A methionine projects from a loop of the target, a GNAT-family acetyltransferase from Micromonospora, and all three helices of a 71-residue minibinder gather around it.

Target sequence: MPQHAVEVLVEGRDVHFRVAHGTLTLRPTMAGHQFHDHLVDEGHRRQGRGGALVAAACRWADGNRAVLLCTRPTEEALRLLRRHRFFEDRGIWWRYPAPPDPSSSPGLPPPF

Starting binder: GNYDLSPEELREFSRIAHEVEQKADNTDEKAMEKALEKILKKNGGKVSKKVEKEAKKQIKEWAEYVRELNQ

A model of the two together, with the target as the first chain:
């Protein structure tokens, strides 16, 4: 299966993750970075692009100590979210940055 | 500087911050403050003081950030 290189681009307050024929956008909120847009071009689905985008977003979030949230995932997205430590609480799928060192706590996510 | 929340406190903070944004326009600091007060009252003191302090701080910092974006 071909490897999908993921480009990361910050535009204003949004963080974009892009591969050939697919994109994922995170938008900061007070609660964390919310999945705003997640598109893989029709005809290119099921080739690992969605997984690569979500994995890159999660790596970015861990490196930036950012909380991720998704409010309306598609059924396809749910499988990816569960694999990446998202959990559902009150209709929102949350992911906290990688487990912190027990001797330190994660900082608050920046609003942008 | 940075305020360090435990994983449990961060989860509590994130839920509260999200509720504030559901109940108030995030460009309206006073509306967000009022929404936070209602949320804290609804939770009957179950929200830690540390999380409450951070939520109030976040509303102010977010309001300032939004104002700067609109300059």

That methionine is target M30. Nearby, binder helix 1 lies across strands carrying target F87, D89, I92 and W94. Every structure and binding verdict here comes from computation, not experiment. Each mutant is made from the running best, initially the starting binder, and judged against it.

What happens with L10V and Y65L, when binder L10 rests against target Y96 and P106, and Y65 against target F112?

Result: The pair is predicted to diminish binding. No reliable pose emerges, so lost reach from the smaller side chains is only a guess.

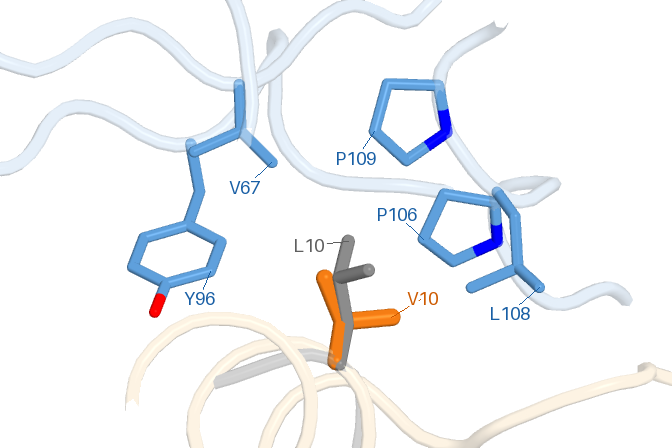
L10V overlaid on the earlier pose near target Y96 and P106, with the old side chain gray, the new orange and target residues blue. In every panel, a dashed line is a polar contact in that particular model; the text follows the consensus of the predictions, so the two can differ.

How about L5I, R11T and I59N? Binder L5 grazes target S105, P106 and L108; R11 meets target F87 and Y96, hydrogen-bonding to the latter; I59 touches target M30.

Result: A predicted loss. The mutant cannot be placed confidently, leaving the cause open.

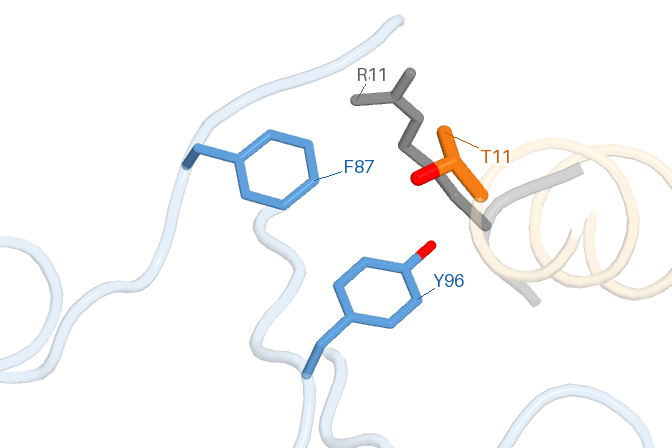
R11T overlaid on the earlier pose near target F87 and Y96.

What do A17F, Q58F and W62S do? Binder A17 touches target M30 and A31, Q58 hydrogen-bonds to the M30 backbone, and W62 covers target P28 through M30.

Result: The modelled interaction gets weaker. Without a dependable pose, crowding and lost aromatic packing are merely possibilities.

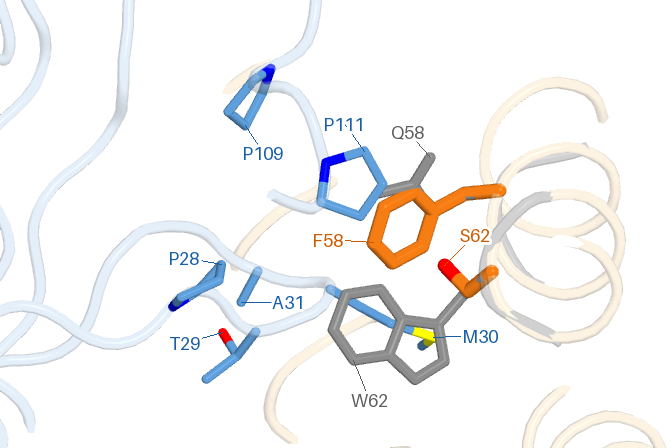
Q58F and W62S overlaid on the earlier pose near target P28, T29 and M30.

In helix 1, binder R15 forms a salt bridge with target D89 and sits near target R90. How does R15H fare?

Result: A large predicted gain makes this the running best. H15 hydrogen-bonds to target D89 and W94 and nestles against both, plus R90 and I92. It probably relieves repulsion from R90 while supplying a ring that fits.

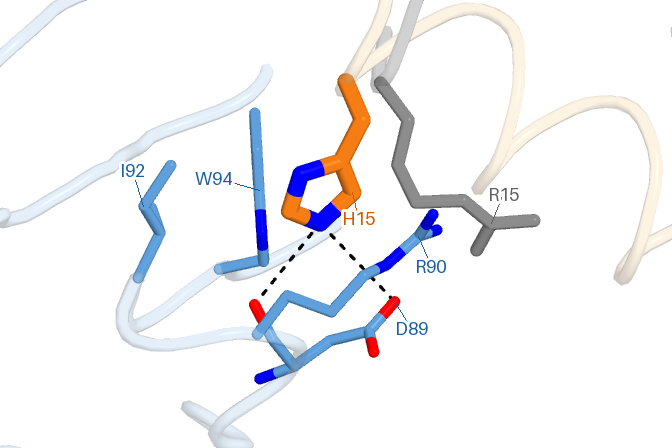
R15H among target D89, R90, I92 and W94.

What follows from Q58N and E61D in helix 3, where Q58 bonds to the target M30 backbone and E61 brushes target F112?

Result: The pair is predicted to boost binding and is carried forward. N58 keeps the hydrogen bond, D61 settles against F112, and binder E21 regains packing against M30. Shorter side chains may allow a closer fit, though neither is tested alone.

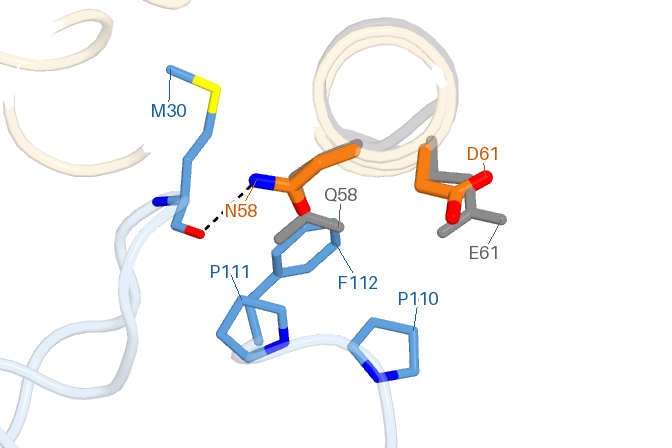
Q58N and E61D near target M30 and F112.

Binder loop residue Y3 touches target G107, and E12 skims target R90. What comes of Y3F with E12K?

Result: This is computed to be unfavorable. F3 shifts to target L108, and K12 finds no stable partner. Reversing a charge near positive R90 may contribute.

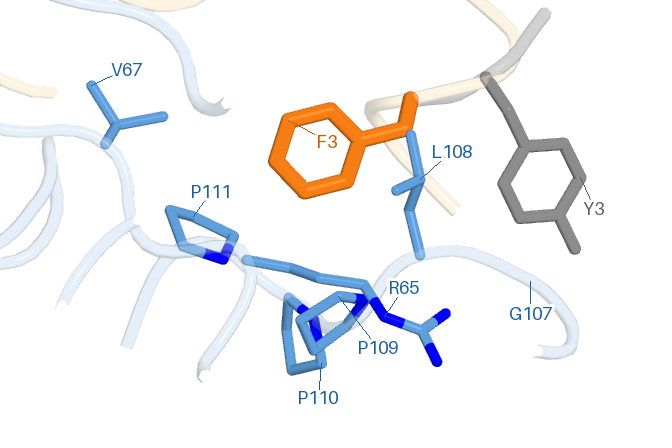
Y3F near target G107 and L108.

What does L10Y do, where the leucine lies against target Y96 and L108?

Result: It is predicted to be neutral and is not kept. Y10 retains both neighbors, adds target V67 and hydrogen-bonds to the target P109 backbone. Extra contacts need not bring a gain.

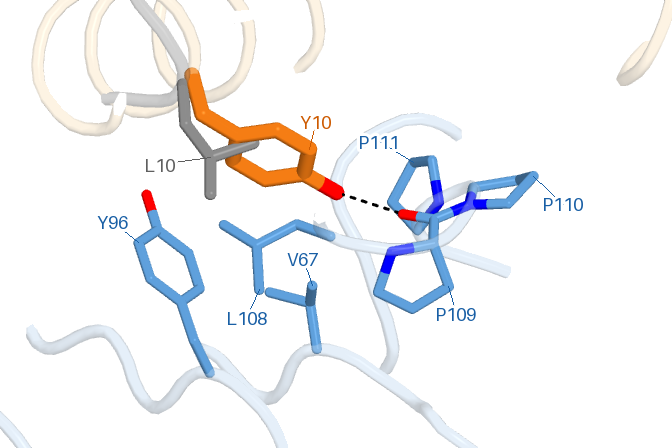
L10Y near target V67, Y96, L108 and P109.

And Y65R with L69M, given that binder Y65 leans on target F112 and binder L69 just reaches target R13?

Result: Predicted binding is essentially unchanged, and the running best stands. The new arginine touches F112 and bonds to its backbone, perhaps compensating for the ring, while M69 stays peripheral.

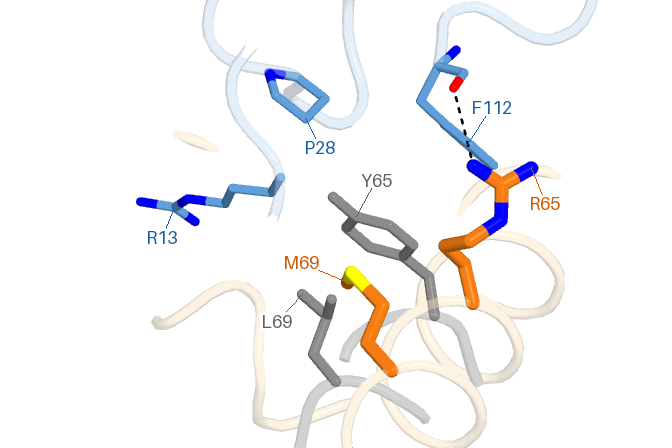
Y65R and L69M near target R13 and F112.

What does E12Q do alone, at the binder's glancing contact with target R90?

Result: It is predicted to be deleterious. Q12 has no lasting contact, binder Y3 and L10 lose packing on target G107 and L108, and H15's bond moves from target D89's backbone to its side chain. As with E12K, a lost attraction to R90 is plausible.

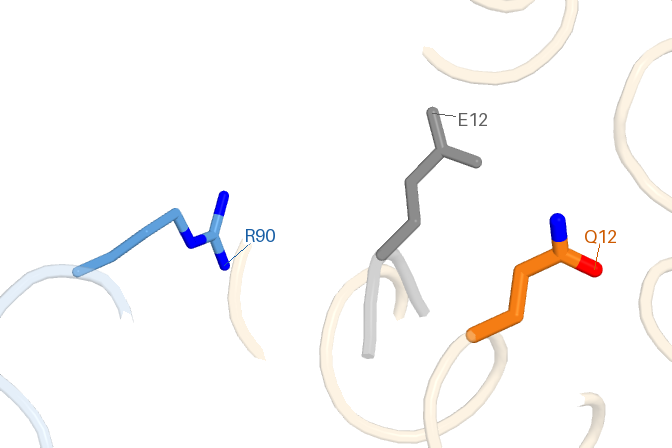
E12Q near target R90.

How do R11K and H15R play out, with R11 against target F87 and H15 bonded to target D89 and W94?

Result: The modelled interaction gets much weaker. K11 still touches F87, but R15 trades histidine's contacts for a like charge beside target R90. Given R15H earlier, this reversal is the likely cause.

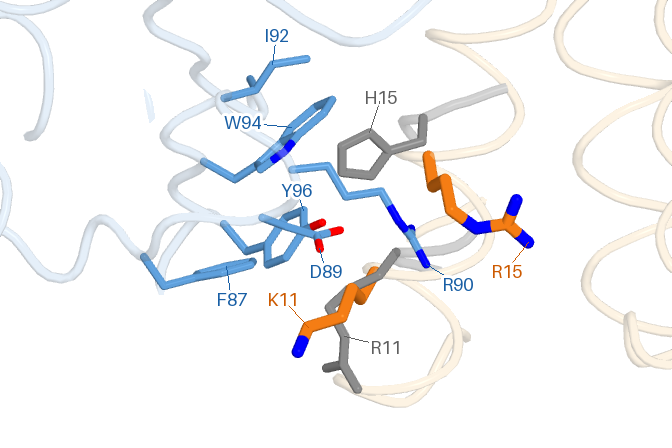
H15R and R11K near target F87, D89, R90 and W94.

What about H15P with E21Q? H15 holds those same partners, while E21 touches target T29 and M30 and bonds to the M30 backbone.

Result: The combination is computed to be unfavorable. Q21 preserves its contacts, whereas P15 only grazes target W94 and Y96. Proline forfeits histidine's hydrogen bonds and may distort helix 1.

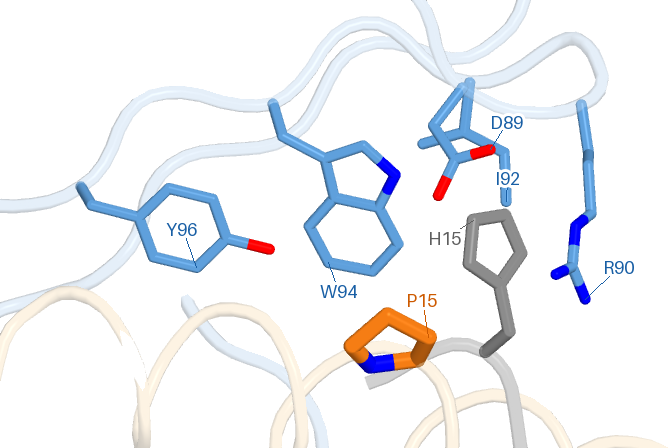
H15P near target D89, W94 and Y96.

Binder H18 lies on target I92, and Y65 on target F112. Where do H18Y and Y65D lead?

Result: To a predicted loss. Y18 adds target L69 and T71, but neither D65 nor binder D61 holds F112. Uncovering that hydrophobic ring may outweigh the added packing.

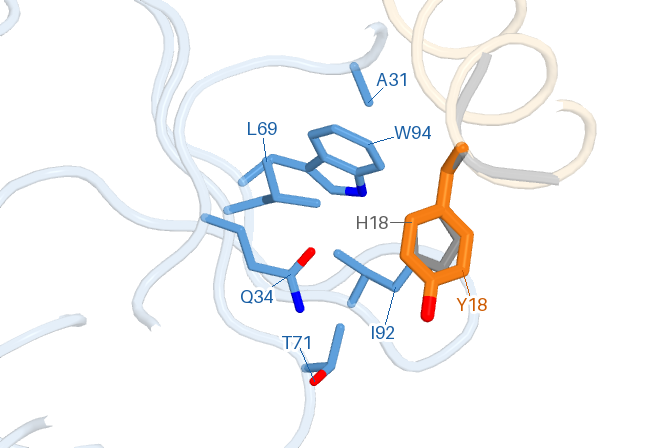
H18Y near target L69, T71 and I92.

What if H15F replaces the histidine bonded to target D89 and W94, while I59Y alters a faint contact with target M30?

Result: The pair is predicted to be neutral and is set aside. F15 touches target R90 and I92 without hydrogen bonds, and Y59 rests on M30. A ring may suffice at position 15, or the mutations may offset each other.

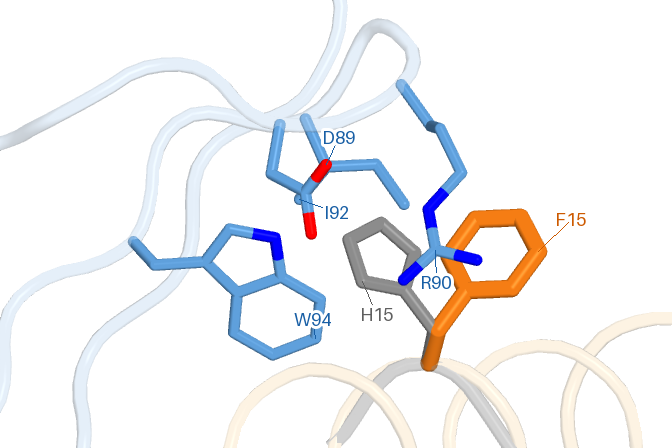
H15F among target D89, R90, I92 and W94.

How do R11L, A17I and D61Y fare? R11 touches target F87, A17 target M30 and A31, and D61 target F112.

Result: Together they are predicted to be beneficial, and all enter the running best. L11 spans target F87, D89 and W94, I17 keeps alanine's partners, and Y61 moves to target P110. Better hydrophobic coverage is a reasonable inference, with individual credit unresolved.

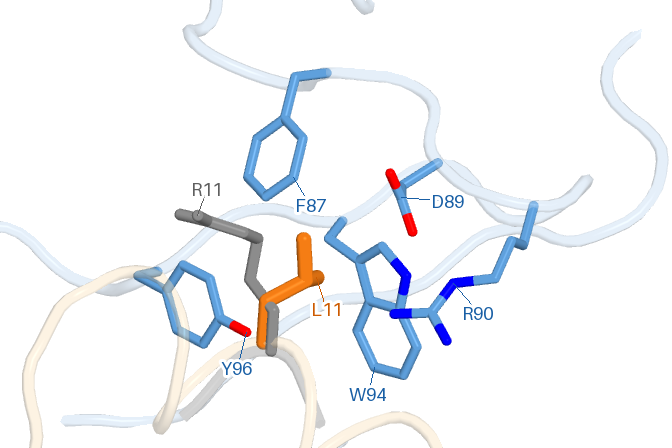
R11L near target F87, D89 and W94.

What of I17R and I59L, where I17 sits on target M30 and A31, and I59 hardly reaches M30?

Result: They are predicted to diminish binding, although R17 adds a bond to the M30 backbone and L59 contacts M30. Binder L11, F13 and M32 lose target W94, P111 and M30, respectively, suggesting that packing is disturbed elsewhere.

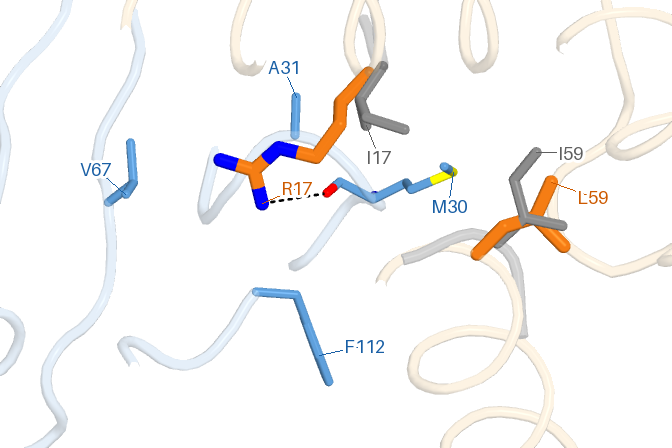
I17R and I59L near target M30 and A31.

What happens with L11E, I17L and N58K? L11 covers target F87, D89 and W94; I17 meets target M30 and A31; N58 now only skims target M30, P111 and F112.

Result: A large predicted loss, with no trustworthy pose. Glutamate beside acidic D89 and aromatic rings is one suspect, but it is not isolated.

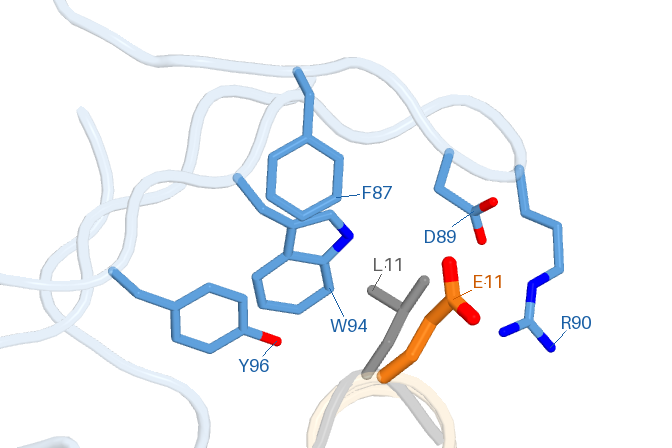
L11E overlaid on the earlier pose near target F87, D89 and W94.

And Y3Q, L11I and W62N? Y3 touches target L108 and P109, L11 has the same partners, and W62 spans target P28, T29, M30 and F112.

Result: This is computed to be strongly unfavorable. I11 keeps leucine's contacts and adds target Y96, but Q3 retains only P109 and N62 only M30. Losing the aromatic side chains probably explains it.

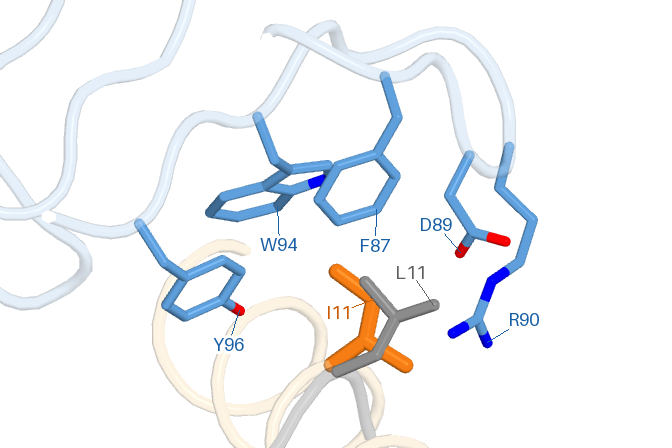
L11I near target F87, D89, W94 and Y96.

What do H15G, H18Y and W62F bring, with H15 bonded to target D89 and W94, H18 on target I92, and W62 spanning that same patch?

Result: They are predicted to diminish binding sharply. F62 keeps tryptophan's partners and Y18 reaches more of the target, but G15 makes no persistent contact. The missing ring, and glycine's tendency to loosen helices, are likely causes.

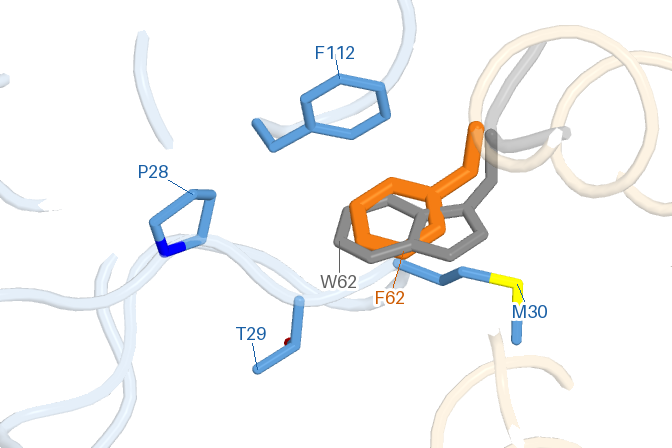
W62F near target P28, T29, M30 and F112.

What does L11I do by itself, against target F87, D89 and W94?

Result: The modelled interaction holds about level, and leucine stays. I11 exchanges W94 for target Y96. This tolerance suggests that the earlier loss with L11I arises mainly from Y3Q, W62N or both.

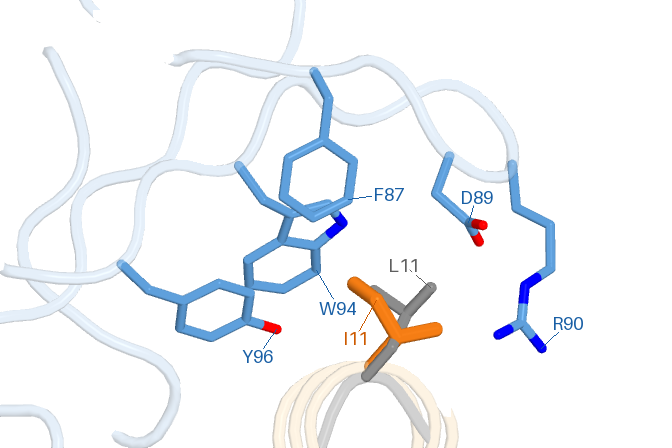
L11I beside target F87, W94 and Y96.

The overall best carries R15H, Q58N, E61Y (by way of D61), R11L and A17I. It has a confidently modelled interface and a large predicted gain over the start.

Final binder: GNYDLSPEELLEFSHIIHEVEQKADNTDEKAMEKALEKILKKNGGKVSKKVEKEAKKNIKYWAEYVRELNQ

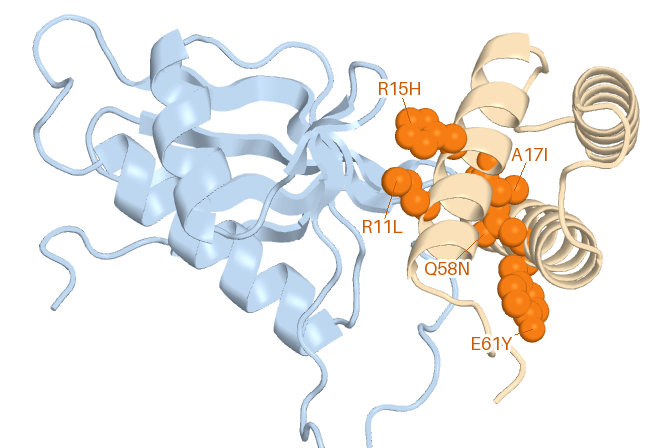
The final complex, with the target pale blue, the binder pale orange and side chains that differ from the start as orange spheres.

What, then, does this target want? Along its strands, the predictions favor a ring at binder position 15, with histidine best supported, bonding to target D89 and W94. They favor leucine or isoleucine at 11, against target F87, and glutamate at 12, near target R90.

Around target M30, the favored design places hydrophobic I17, V20, M32 and W62, with E21 bonding to the target backbone. Binder aromatics Y3, F13, Y61 and Y65 line the target's tail from L108 to F112.

The predictions argue against arginine at 15. From combined mutants, and so less certainly, they also disfavor glycine or proline there, acids at 11 or 65, arginine at 17, and small polar residues at 62.